Interviewer: The target is a KfrB domain-containing protein from Burkholderiales, and the sequence used may be just one domain of it.
Target sequence: MDRWTENEFQRVARTTRISTRTLDACKDVLVDGMSNMAAAAKHKMFAPQISRAVTTLREKQAEQMKFASIRKESDEMMQYIASEVARHLFGQEFETTLAQPGCSYEGPVVVQSKGYLVQKVGRGGVLHNVAAFDNLPQLQQTLRIDYDAKGNLTGIAQVNPQEKSAKDLGR
The binder is a nanobody.
Starting sequence: QVQLVESGGGLVQAGGSLRLSCAASGFTSSFYFMAWYRQAPGKEREWVAAILVDNDLTKYADSVKGRFTISRDNAKNTVYLQMNSLKPEDTAVYYCYVLNRRSYWGQGTQVTVSA

This is the structural model for those sequences.
């Protein structure tokens, strides 16, 4: 990546102890593509000082990207695990999908794994990220789970099958 | 009572090897999925390696691929993690994880890799 975005620069810079003056020079280099020597002249600094600071920022960016990659890999594996267990339980053609913003889901919790739970909804399953819950649902509970348009959990209610029609939409 | 007991952790120099074991007891049904996770100080618990019981399909995190091998012994309800070419960044508490419909965790075993 030849140049950084402004947002990327600020995200990395706030994790360092580099002075504001030095950061301004580093931004000219990393975001705007200025040479180390030109930035040094502009900011009345020595070029090696800017070069060291840019190196620190690049190392920090690489560390953040590595951590993000590890987190993404772990999350993908957690989804895979939950899906595979659901297929083991309900057959190889049992499909799971991630819970979507603005949607509501109703059905029993059938898998409770690391990172995800699976709710059986009709003939398929819905993966819910456990981080969305203050308290994890129990297996075999039949629940209504609601998400707002931003993807935040807005409702969770236990549904009694004998009382389902009275509670869902009435009032 | 369901129990998972890890063993085989310890102190080892960089480049060395360790073999972790996790013995499962008190279970009335088979597991569908067995795995190892690890947690370094100040970090979140992260996945390391997994094995699906039905077909022995193994999967590894990129950071350990080629160095670690997960395996299991059906007769003993035991999962293993062979760790070779260990690095200081492998230092963590290693947790056994098994899943049928519900997650079960071991208490963890410390692995420390000195430079």
């Amino acid at each position: 990546m030849d140049r950084w975005t402004e947002n990327e620069f600020q995200r990395v810079a706030r994790t360092t102890r580099i002075s504001t003056r030095t950061l301004d020079a580093c931004k000219d280099v990393l975001v705007d593509g200025m040479s180390n020597m030109a930035a040094a002249a502009k900011h009345k600094m020595f070029a090696p000082q800017i070069s060291r600071a840019v190196t620190t920022l690049r190392e920090k960016q690489a560390e953040q990207m590595k951590f993000a990659s590890i987190r993404k890999e772990s999350d993908e594996m957690m989804q895979y695990i939950a899906s595979e267990v659901a297929r083991h339980l309900f057959g190889q053609e049992f499909e799971t999908t991630l819970a979507q913003p603005g949607c509501s889901y109703e059905g029993p919790v059938v898998v409770q794994s690391k990172g995800y739970l699976v709710q059986k909804v009709g003939r398929g399953g819905v993966l819910h990220n456990v981080a969305a819950f203050d308290n994890l649902p129990q297996l075999q509970q039949t629940l209504r789970i609601d998400y707002d348009a931003k993807g935040n959990l807005t409702g969770i209610a236990q549904v009694n099958p004998q009382e389902k029609s009275a509670k869902d939409l009435g009032r | 009572q369901v129990q998972l007991v890890e063993s085989g952790g310890g102190l080892v120099q960089a480049g060395g090897s360790l073999r972790l074991s996790c013995a499962a007891s008190g279970f009335t049904s088979s597991f569908y999925f067995m795995a190892w996770y690890r947690q370094a100080p100040g970090k979140e618990r992260e996945w390391v390696a997994a094995i699906l019981v039905d077909n022995d399909l193994t999967k590894y995190a990129d950071s350990v691929k080629g160095r670690f091998t997960i395996s299991r012994d059906n007769a003993k309800n035991t999962v293993y993690l062979q760790m070779n070419s260990l690095k200081p960044e492998d230092t963590a508490v290693y947790y056994c994880y098994v899943l049928n419909r519900r997650s079960y965790w071991g208490q963890g075993t410390q692995v420390t890799v000195s430079a």
Every structure and every binding effect discussed here is computed, not measured. The starting design is the first reference. What does N100T replace?

Designer: N100 sits in CDR3, where it only grazes the target's V85. The substitution is predicted to be neutral, so the reference stays as it is. T100 makes the same marginal contact. One small polar residue replaces another at the edge of the interface, which probably leaves little to gain or lose.

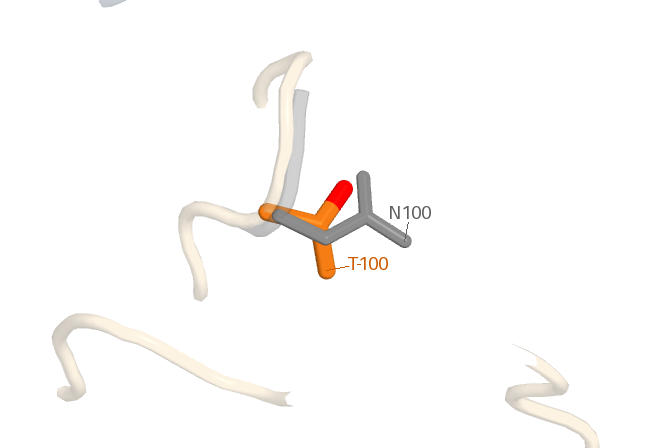
Close-up of N100T, with the old side chain in gray and the new one in orange; no target residue is close enough to be drawn. Each close-up shows one of several predicted models, with close polar atoms joined by dashes; the description keeps to bonds found in a majority of the models.

Interviewer: The next variant combines F31N in CDR1 with N100R and S103D in CDR3. What are the old residues doing?

Designer: F31 has no steady target contact, and N100 grazes V85. S103 does more: its backbone pairs with the backbone of the target's Q112, and its side chain hydrogen-bonds to the backbone of Q112 and K114. With all three substitutions, predicted affinity is much higher, and they are carried into the reference. D103 keeps the backbone pairing and the side-chain bond to K114's backbone, and adds packing on S113. R100 grazes V85 and V111, while N31 still touches nothing steadily. A negative charge near the target's positive K114 may help, but the three arrive together and the credit can't be divided.

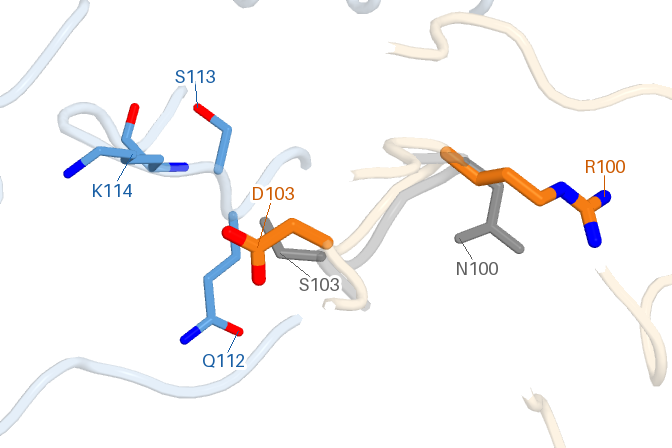
Close-up of S103D and N100R, near the target's Q112, S113 and K114.

Interviewer: Now Y32V and F33L in CDR1, plus D56G in CDR2. What is there to disturb?

Designer: In the current reference, only F33 has a steady contact, packing on the target's I81. Y32 and D56 have none. This variant is predicted to be harmless but no improvement, so the reference doesn't change. L33 still packs on I81, and V32 and G56 remain without steady contacts. The likely reason is that no contact at these positions is lost or won.

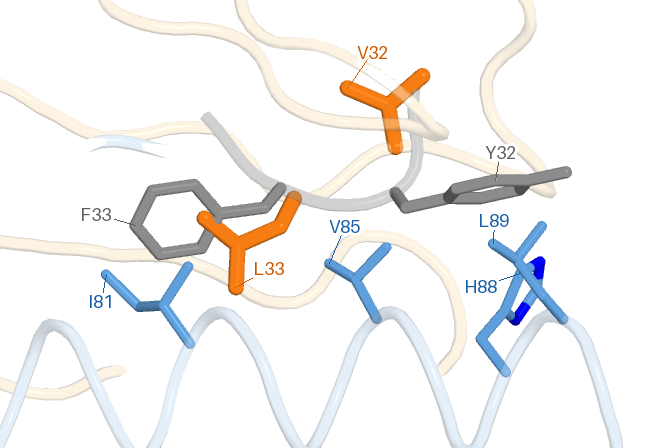
Close-up of F33L and Y32V, with the target's I81, V85, H88 and L89.

Interviewer: What about F33L alone?

Designer: The starting point is the same, F33 against the target's I81. The modelled interaction gets neither stronger nor weaker, and the reference stands. L33 holds on to I81, although the binder's E46 no longer packs on I70. Both side chains are apolar, so either plausibly suits an isoleucine neighbor.

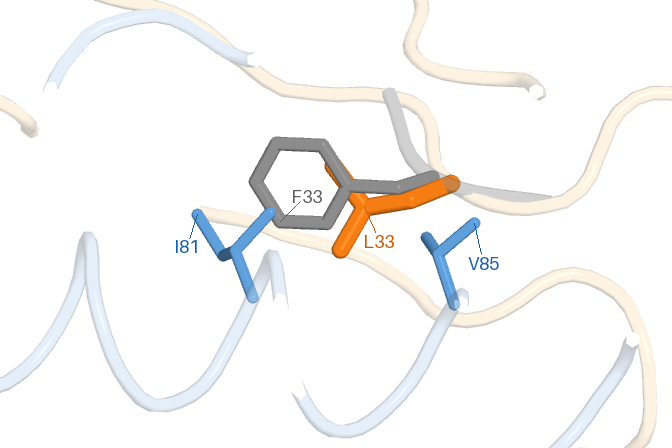
Close-up of F33L, with the target's I81 and V85.

Interviewer: And Y32L, also in CDR1?

Designer: Y32 has no steady target contact in this reference. Swapping it is predicted to be neutral, and nothing is carried forward. L32 finds no steady contact either, which fits the flat result.

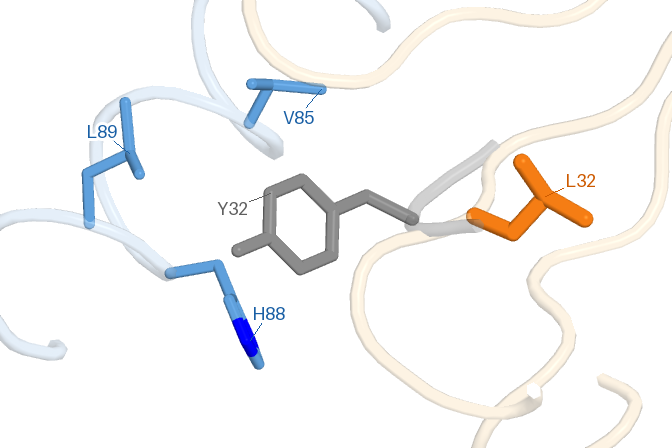
Close-up of Y32L, with the target's V85, H88 and L89.

Interviewer: The next variant joins Y32V with two CDR2 substitutions, L52K and L57E. What do the leucines touch?

Designer: L52 packs on the target's Y80, and L57 grazes the same tyrosine. Y32 is still without a steady contact. Together, the substitutions are predicted to boost binding, and all three join the reference. K52 forms a salt bridge with the target's E84, V32 now packs on V85 and H88, and E57 merely grazes Y80. F33 also gains packing on Y80, while L99 loses V111. Opposite charges at K52 and E84 are a plausible source of the gain, though no variant here separates it from the other two substitutions.

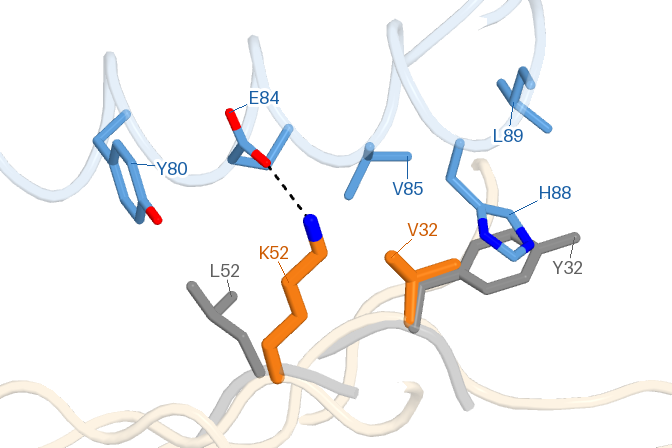
Close-up of Y32V and L52K, with the target's Y80, E84, V85, H88 and L89.

Interviewer: F33L comes up again, this time on the updated reference. Has the setting changed?

Designer: Yes. F33 now packs on the target's Y80, I81 and E84. Here the substitution is predicted to be beneficial, and L33 enters the reference. It touches the same three residues as F33 did. The differences are nearby: V32 adds packing on E84, and Y37 and Y97 leave K114 and pack on M78. A smaller side chain may let its neighbors settle differently, but that is an inference. The same substitution is neutral in the earlier reference, so its value seems to depend on its surroundings.

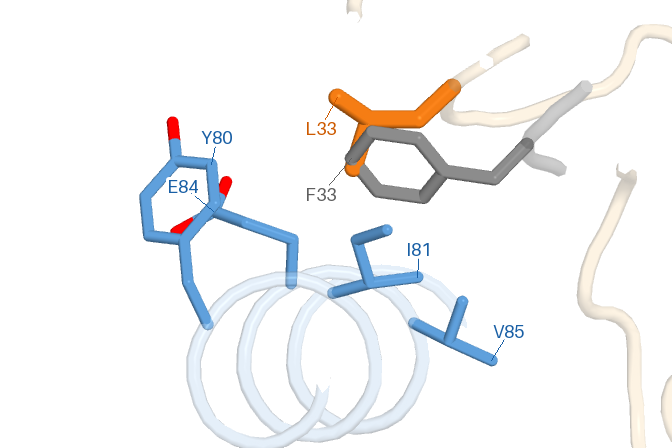
Close-up of F33L, with the target's Y80, I81, E84 and V85.

Interviewer: Next come K52R in CDR2 and R100K and R102K in CDR3, all swaps between positively charged residues. What are the originals doing?

Designer: K52 holds its salt bridge with the target's E84, R100 grazes V85 and V111, and R102 packs on L139. For the trio, predicted affinity is lower, and the reference is kept. R52 preserves the salt bridge. K100 grazes only V85, and K102 has just marginal contact with Q112 and L139. Since every charge is retained, the weaker packing of K102 is one possible reason, but the substitutions aren't tested separately.

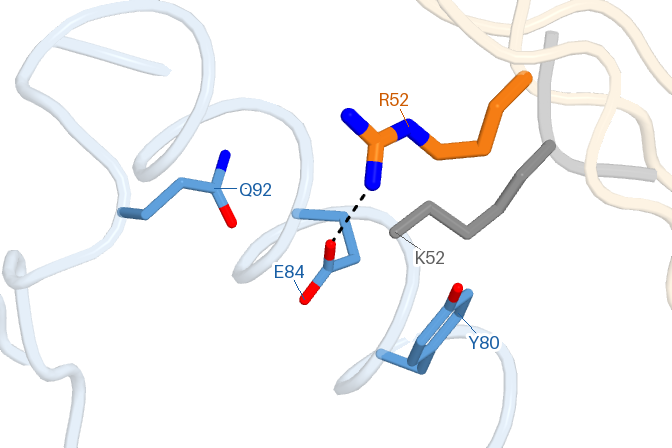
Close-up of K52R, with the target's Y80, E84 and Q92.

Interviewer: Then V32Y, K52N and D103E, one in each CDR. Which contacts are at stake?

Designer: V32 packs on the target's E84, V85 and H88. K52 has the salt bridge with E84, and D103 has its backbone pairing with Q112, its packing on S113 and its side-chain bond to K114's backbone. The combination is predicted to be deleterious, so none of it is kept. Y32 trades E84 for L89, N52 makes a hydrogen bond to E84 in place of the salt bridge, and E103 keeps D103's contacts while adding packing on K114. Meanwhile L33 loses Y80 and E84. Asparagine carries no charge to attract E84, which may contribute, but the blame is shared.

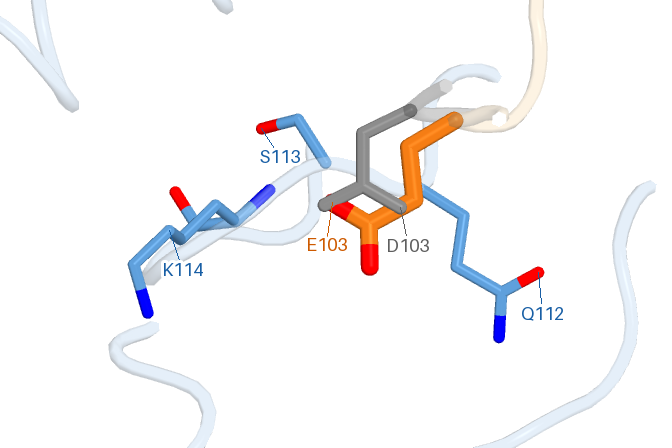
Close-up of D103E, with the target's Q112, S113 and K114.

Interviewer: Y97W swaps one aromatic residue for a larger one in CDR3. What does Y97 touch?

Designer: It packs on the target's M78 and I81. This single substitution is predicted to be strongly harmful, and Y97 stays. W97 keeps I81 but loses M78. Around it, L33 loses E84, Y37 loses M78, and the backbone of W47 loses its hydrogen bond to S74. The extra bulk probably doesn't fit without disturbing these neighbors.

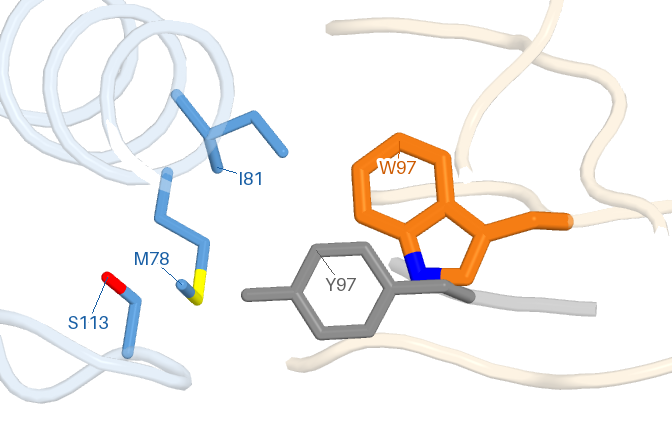
Close-up of Y97W, with the target's M78, I81 and S113.

Interviewer: What do S30D in CDR1, K59H in CDR2 and R102L in CDR3 replace?

Designer: S30 grazes the target's H88, K59 packs on M77 and Y80, and R102 packs on L139. As a group they are predicted to diminish binding, and the reference is unchanged. D30 has no steady contact, H59 keeps both of K59's partners, and L102 packs on Q112 instead of L139. L33 also loses Y80 and E84. The lost contacts fit the decline, but they don't show which substitution is responsible.

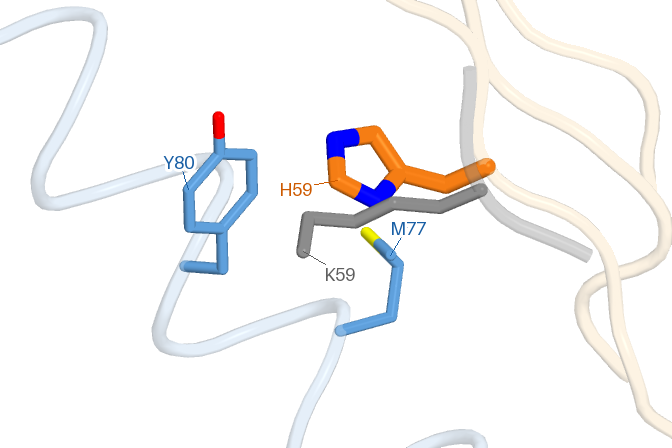
Close-up of K59H, with the target's M77 and Y80.

Interviewer: Now V32F, K52F and L99V. What does L99 contribute?

Designer: L99, in CDR3, packs on the target's I81, A82, V85, V111 and S113, a broad and mostly apolar patch. V32 packs on E84, V85 and H88, and K52 has its salt bridge with E84. With all three replaced, the modelled interaction gets weaker, and the reference holds. V99 retains only S113, F32 has no steady contact, and F52 packs on Y80 and E84 without a salt bridge. Valine is shorter than leucine and phenylalanine is uncharged, so both changes could matter; their shares are unknown.

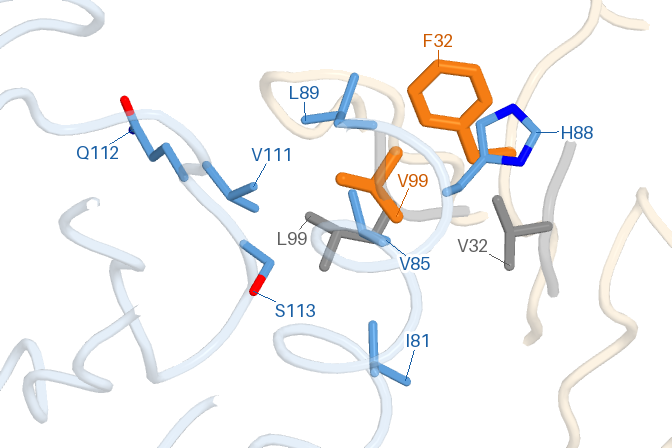
Close-up of L99V and V32F, with the target's I81, V85, H88, L89, V111, Q112 and S113.

Interviewer: The next variant has V32I, L99R and R102Y. How does it compare?

Designer: The old residues have the contacts already described: V32 on the target's E84, V85 and H88, L99 on its apolar patch, and R102 on L139. Predicted affinity is much lower, and nothing is adopted. I32 keeps all of V32's contacts. R99 still packs on I81, V85 and S113 and hydrogen-bonds to S113 and to Q112's backbone, but it loses A82 and V111. Y102 has no steady contact. A charged side chain probably suits that apolar patch poorly, although R102Y may share the blame.

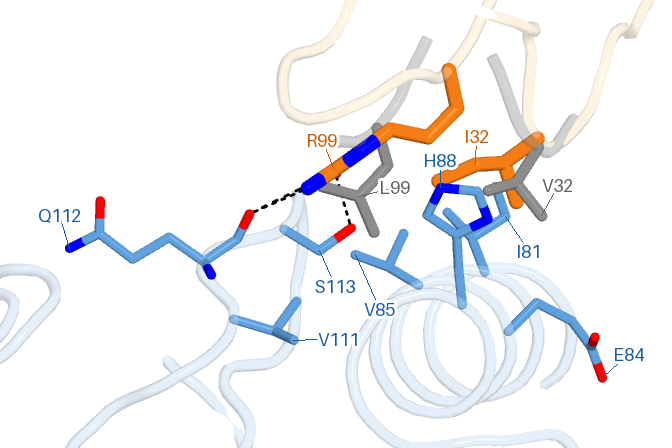
Close-up of L99R and V32I, with the target's I81, E84, V85, H88, V111, Q112 and S113.

Interviewer: L33I in CDR1 only rearranges a side chain of the same size. What happens?

Designer: L33 packs on the target's Y80, I81 and E84. The swap is predicted to be neutral, and L33 remains. I33 touches the same three residues. Nearby, N31 gains packing and a hydrogen bond with H88, while V32 loses its contacts with E84, V85 and H88. These shifts may offset each other.

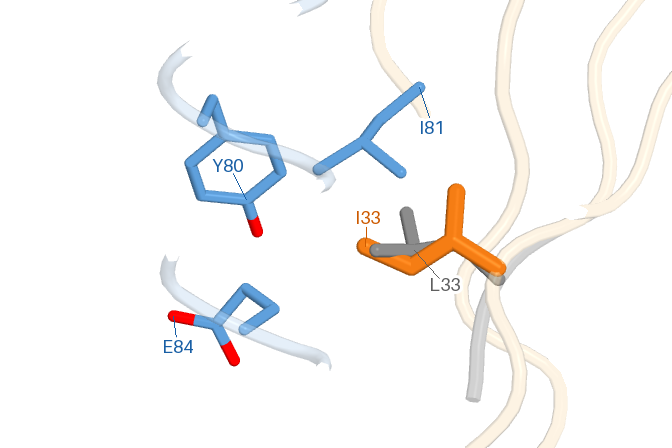
Close-up of L33I, with the target's Y80, I81 and E84.

Interviewer: Three CDR3 substitutions follow: Y97L, L99I and R101P. What is R101's role?

Designer: R101 packs on the target's L89 and L139, its side chain hydrogen-bonds to V110's backbone, and its own backbone pairs with Q112. Y97 packs on M78 and I81, and L99 covers its apolar patch. The set is predicted to be severely deleterious, so all three originals stay. L97 has no steady contact, and I99 loses A82 and V111. P101 keeps the pairing with Q112 and the packing on L139, but loses L89 and the bond to V110. Proline's side chain can't hydrogen-bond, which may be part of the cost.

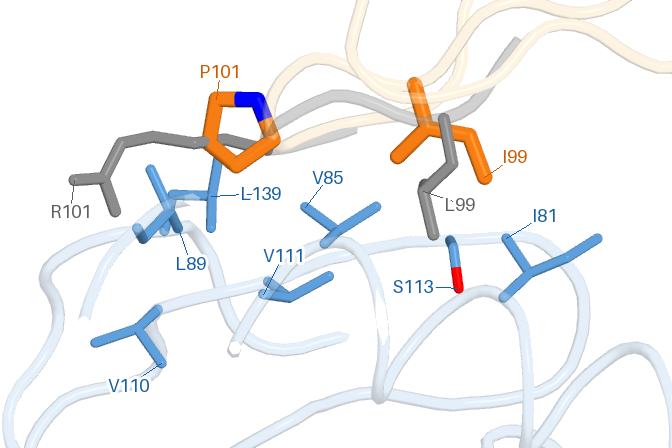
Close-up of R101P and L99I, with the target's I81, V85, L89, V110, V111, S113 and L139.

Interviewer: And R102F on its own?

Designer: R102 packs on the target's L139. Replacing it is predicted to be harmless, with no gain to carry forward. F102 also packs on L139, so an apolar side chain seems able to do the same job. Elsewhere, R101 loses L139 and D103 loses its backbone pairing with Q112, yet the contacts don't explain why those losses cost nothing.

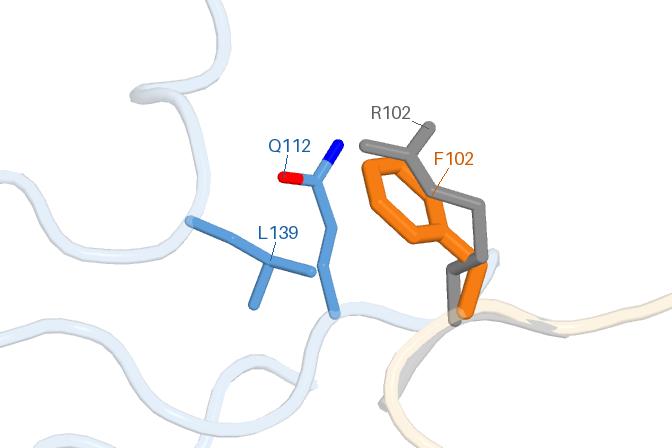
Close-up of R102F, with the target's Q112 and L139.

Interviewer: L99P changes only the CDR3 leucine. How does that fare?

Designer: L99 packs on the target's I81, A82, V85, V111 and S113. Predicted affinity is lower with proline, and L99 is retained. P99 keeps I81 and V85 but loses the other three, and L33 loses Y80 and E84. Proline's smaller side chain probably covers less of the apolar patch.

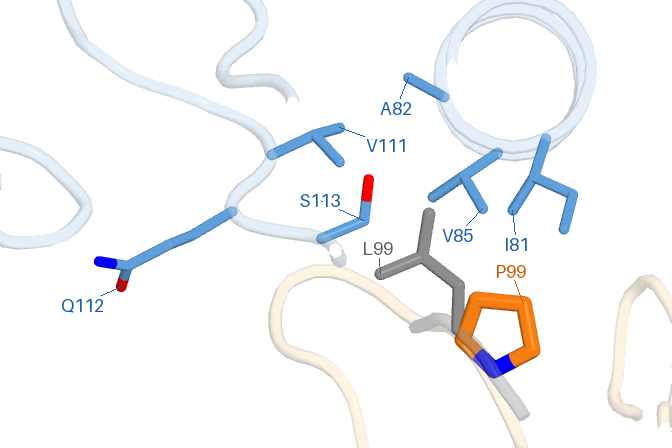
Close-up of L99P, with the target's I81, A82, V85, V111, Q112 and S113.

Interviewer: What about L33F, R100N and R101I together?

Designer: L33 packs on the target's Y80, I81 and E84, R100 grazes V85 and V111, and R101 has the packing and hydrogen bonds already described. The combination is predicted to be harmful, and the reference stays put. F33 keeps L33's contacts, and N100 grazes only V85. I101 still packs on L89 and L139 and pairs with Q112, but loses the bond to V110's backbone. Isoleucine's side chain can't make that bond, a possible reason that remains unisolated.

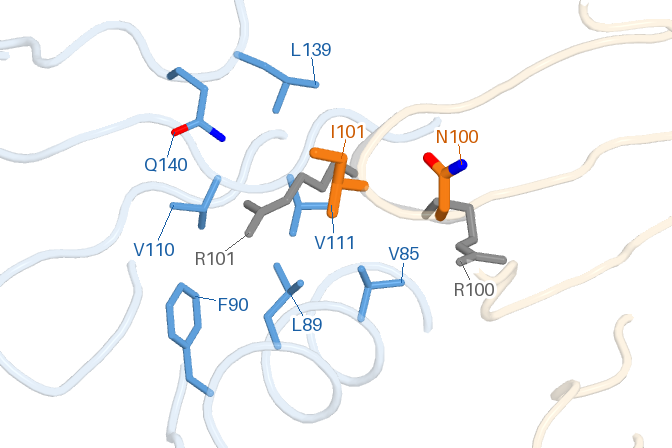
Close-up of R101I and R100N, with the target's V85, L89, F90, V110, V111, L139 and Q140.

Interviewer: Which design is the overall best?

Designer: It is the reference reached with the second F33L. It carries F31N, Y32V, F33L, L52K, L57E, N100R and S103D, and its predicted affinity is much higher than the starting design's.
Final sequence: QVQLVESGGGLVQAGGSLRLSCAASGFTSSNVLMAWYRQAPGKEREWVAAIKVDNDETKYADSVKGRFTISRDNAKNTVYLQMNSLKPEDTAVYYCYVLRRRDYWGQGTQVTVSA

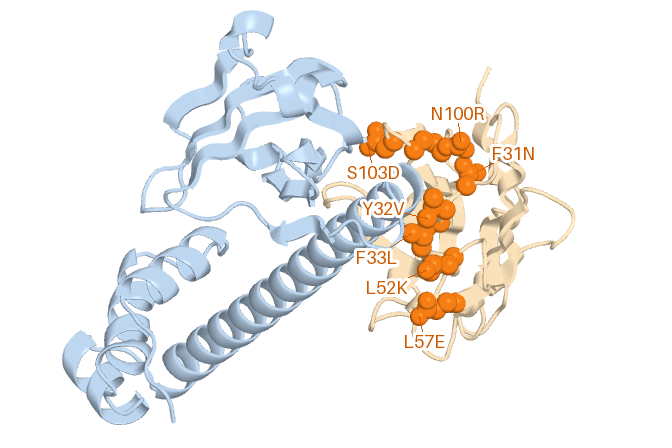
The whole final complex, with the target in pale blue, the binder in pale orange and the side chains that differ from the start as orange spheres.

Interviewer: What does this target want from a binder?

Designer: The predictions favor an apolar center. Position 99 needs leucine facing the target's I81, A82, V85, V111 and S113; proline alone weakens the model, and valine, isoleucine and arginine all appear in weaker combinations. Position 97 favors tyrosine against M78 and I81: tryptophan alone is strongly harmful, and leucine occurs in a poor combination. Position 33 wants an apolar side chain, with leucine or isoleucine equally suitable in the final setting.

Around that center, charge and hydrogen bonding seem to matter. Lysine at 52 suits the target's E84, and aspartate at 103 suits the stretch from Q112 to K114, though both arrive in combinations. Arginine at 101 is best kept for its bond to V110's backbone, again with shared evidence. Position 102 is more tolerant, since phenylalanine matches arginine there, and both pack on L139.

What to avoid is extra bulk at 97, proline at 99 and, more tentatively, charge at 99 or the loss of positive charge at 52.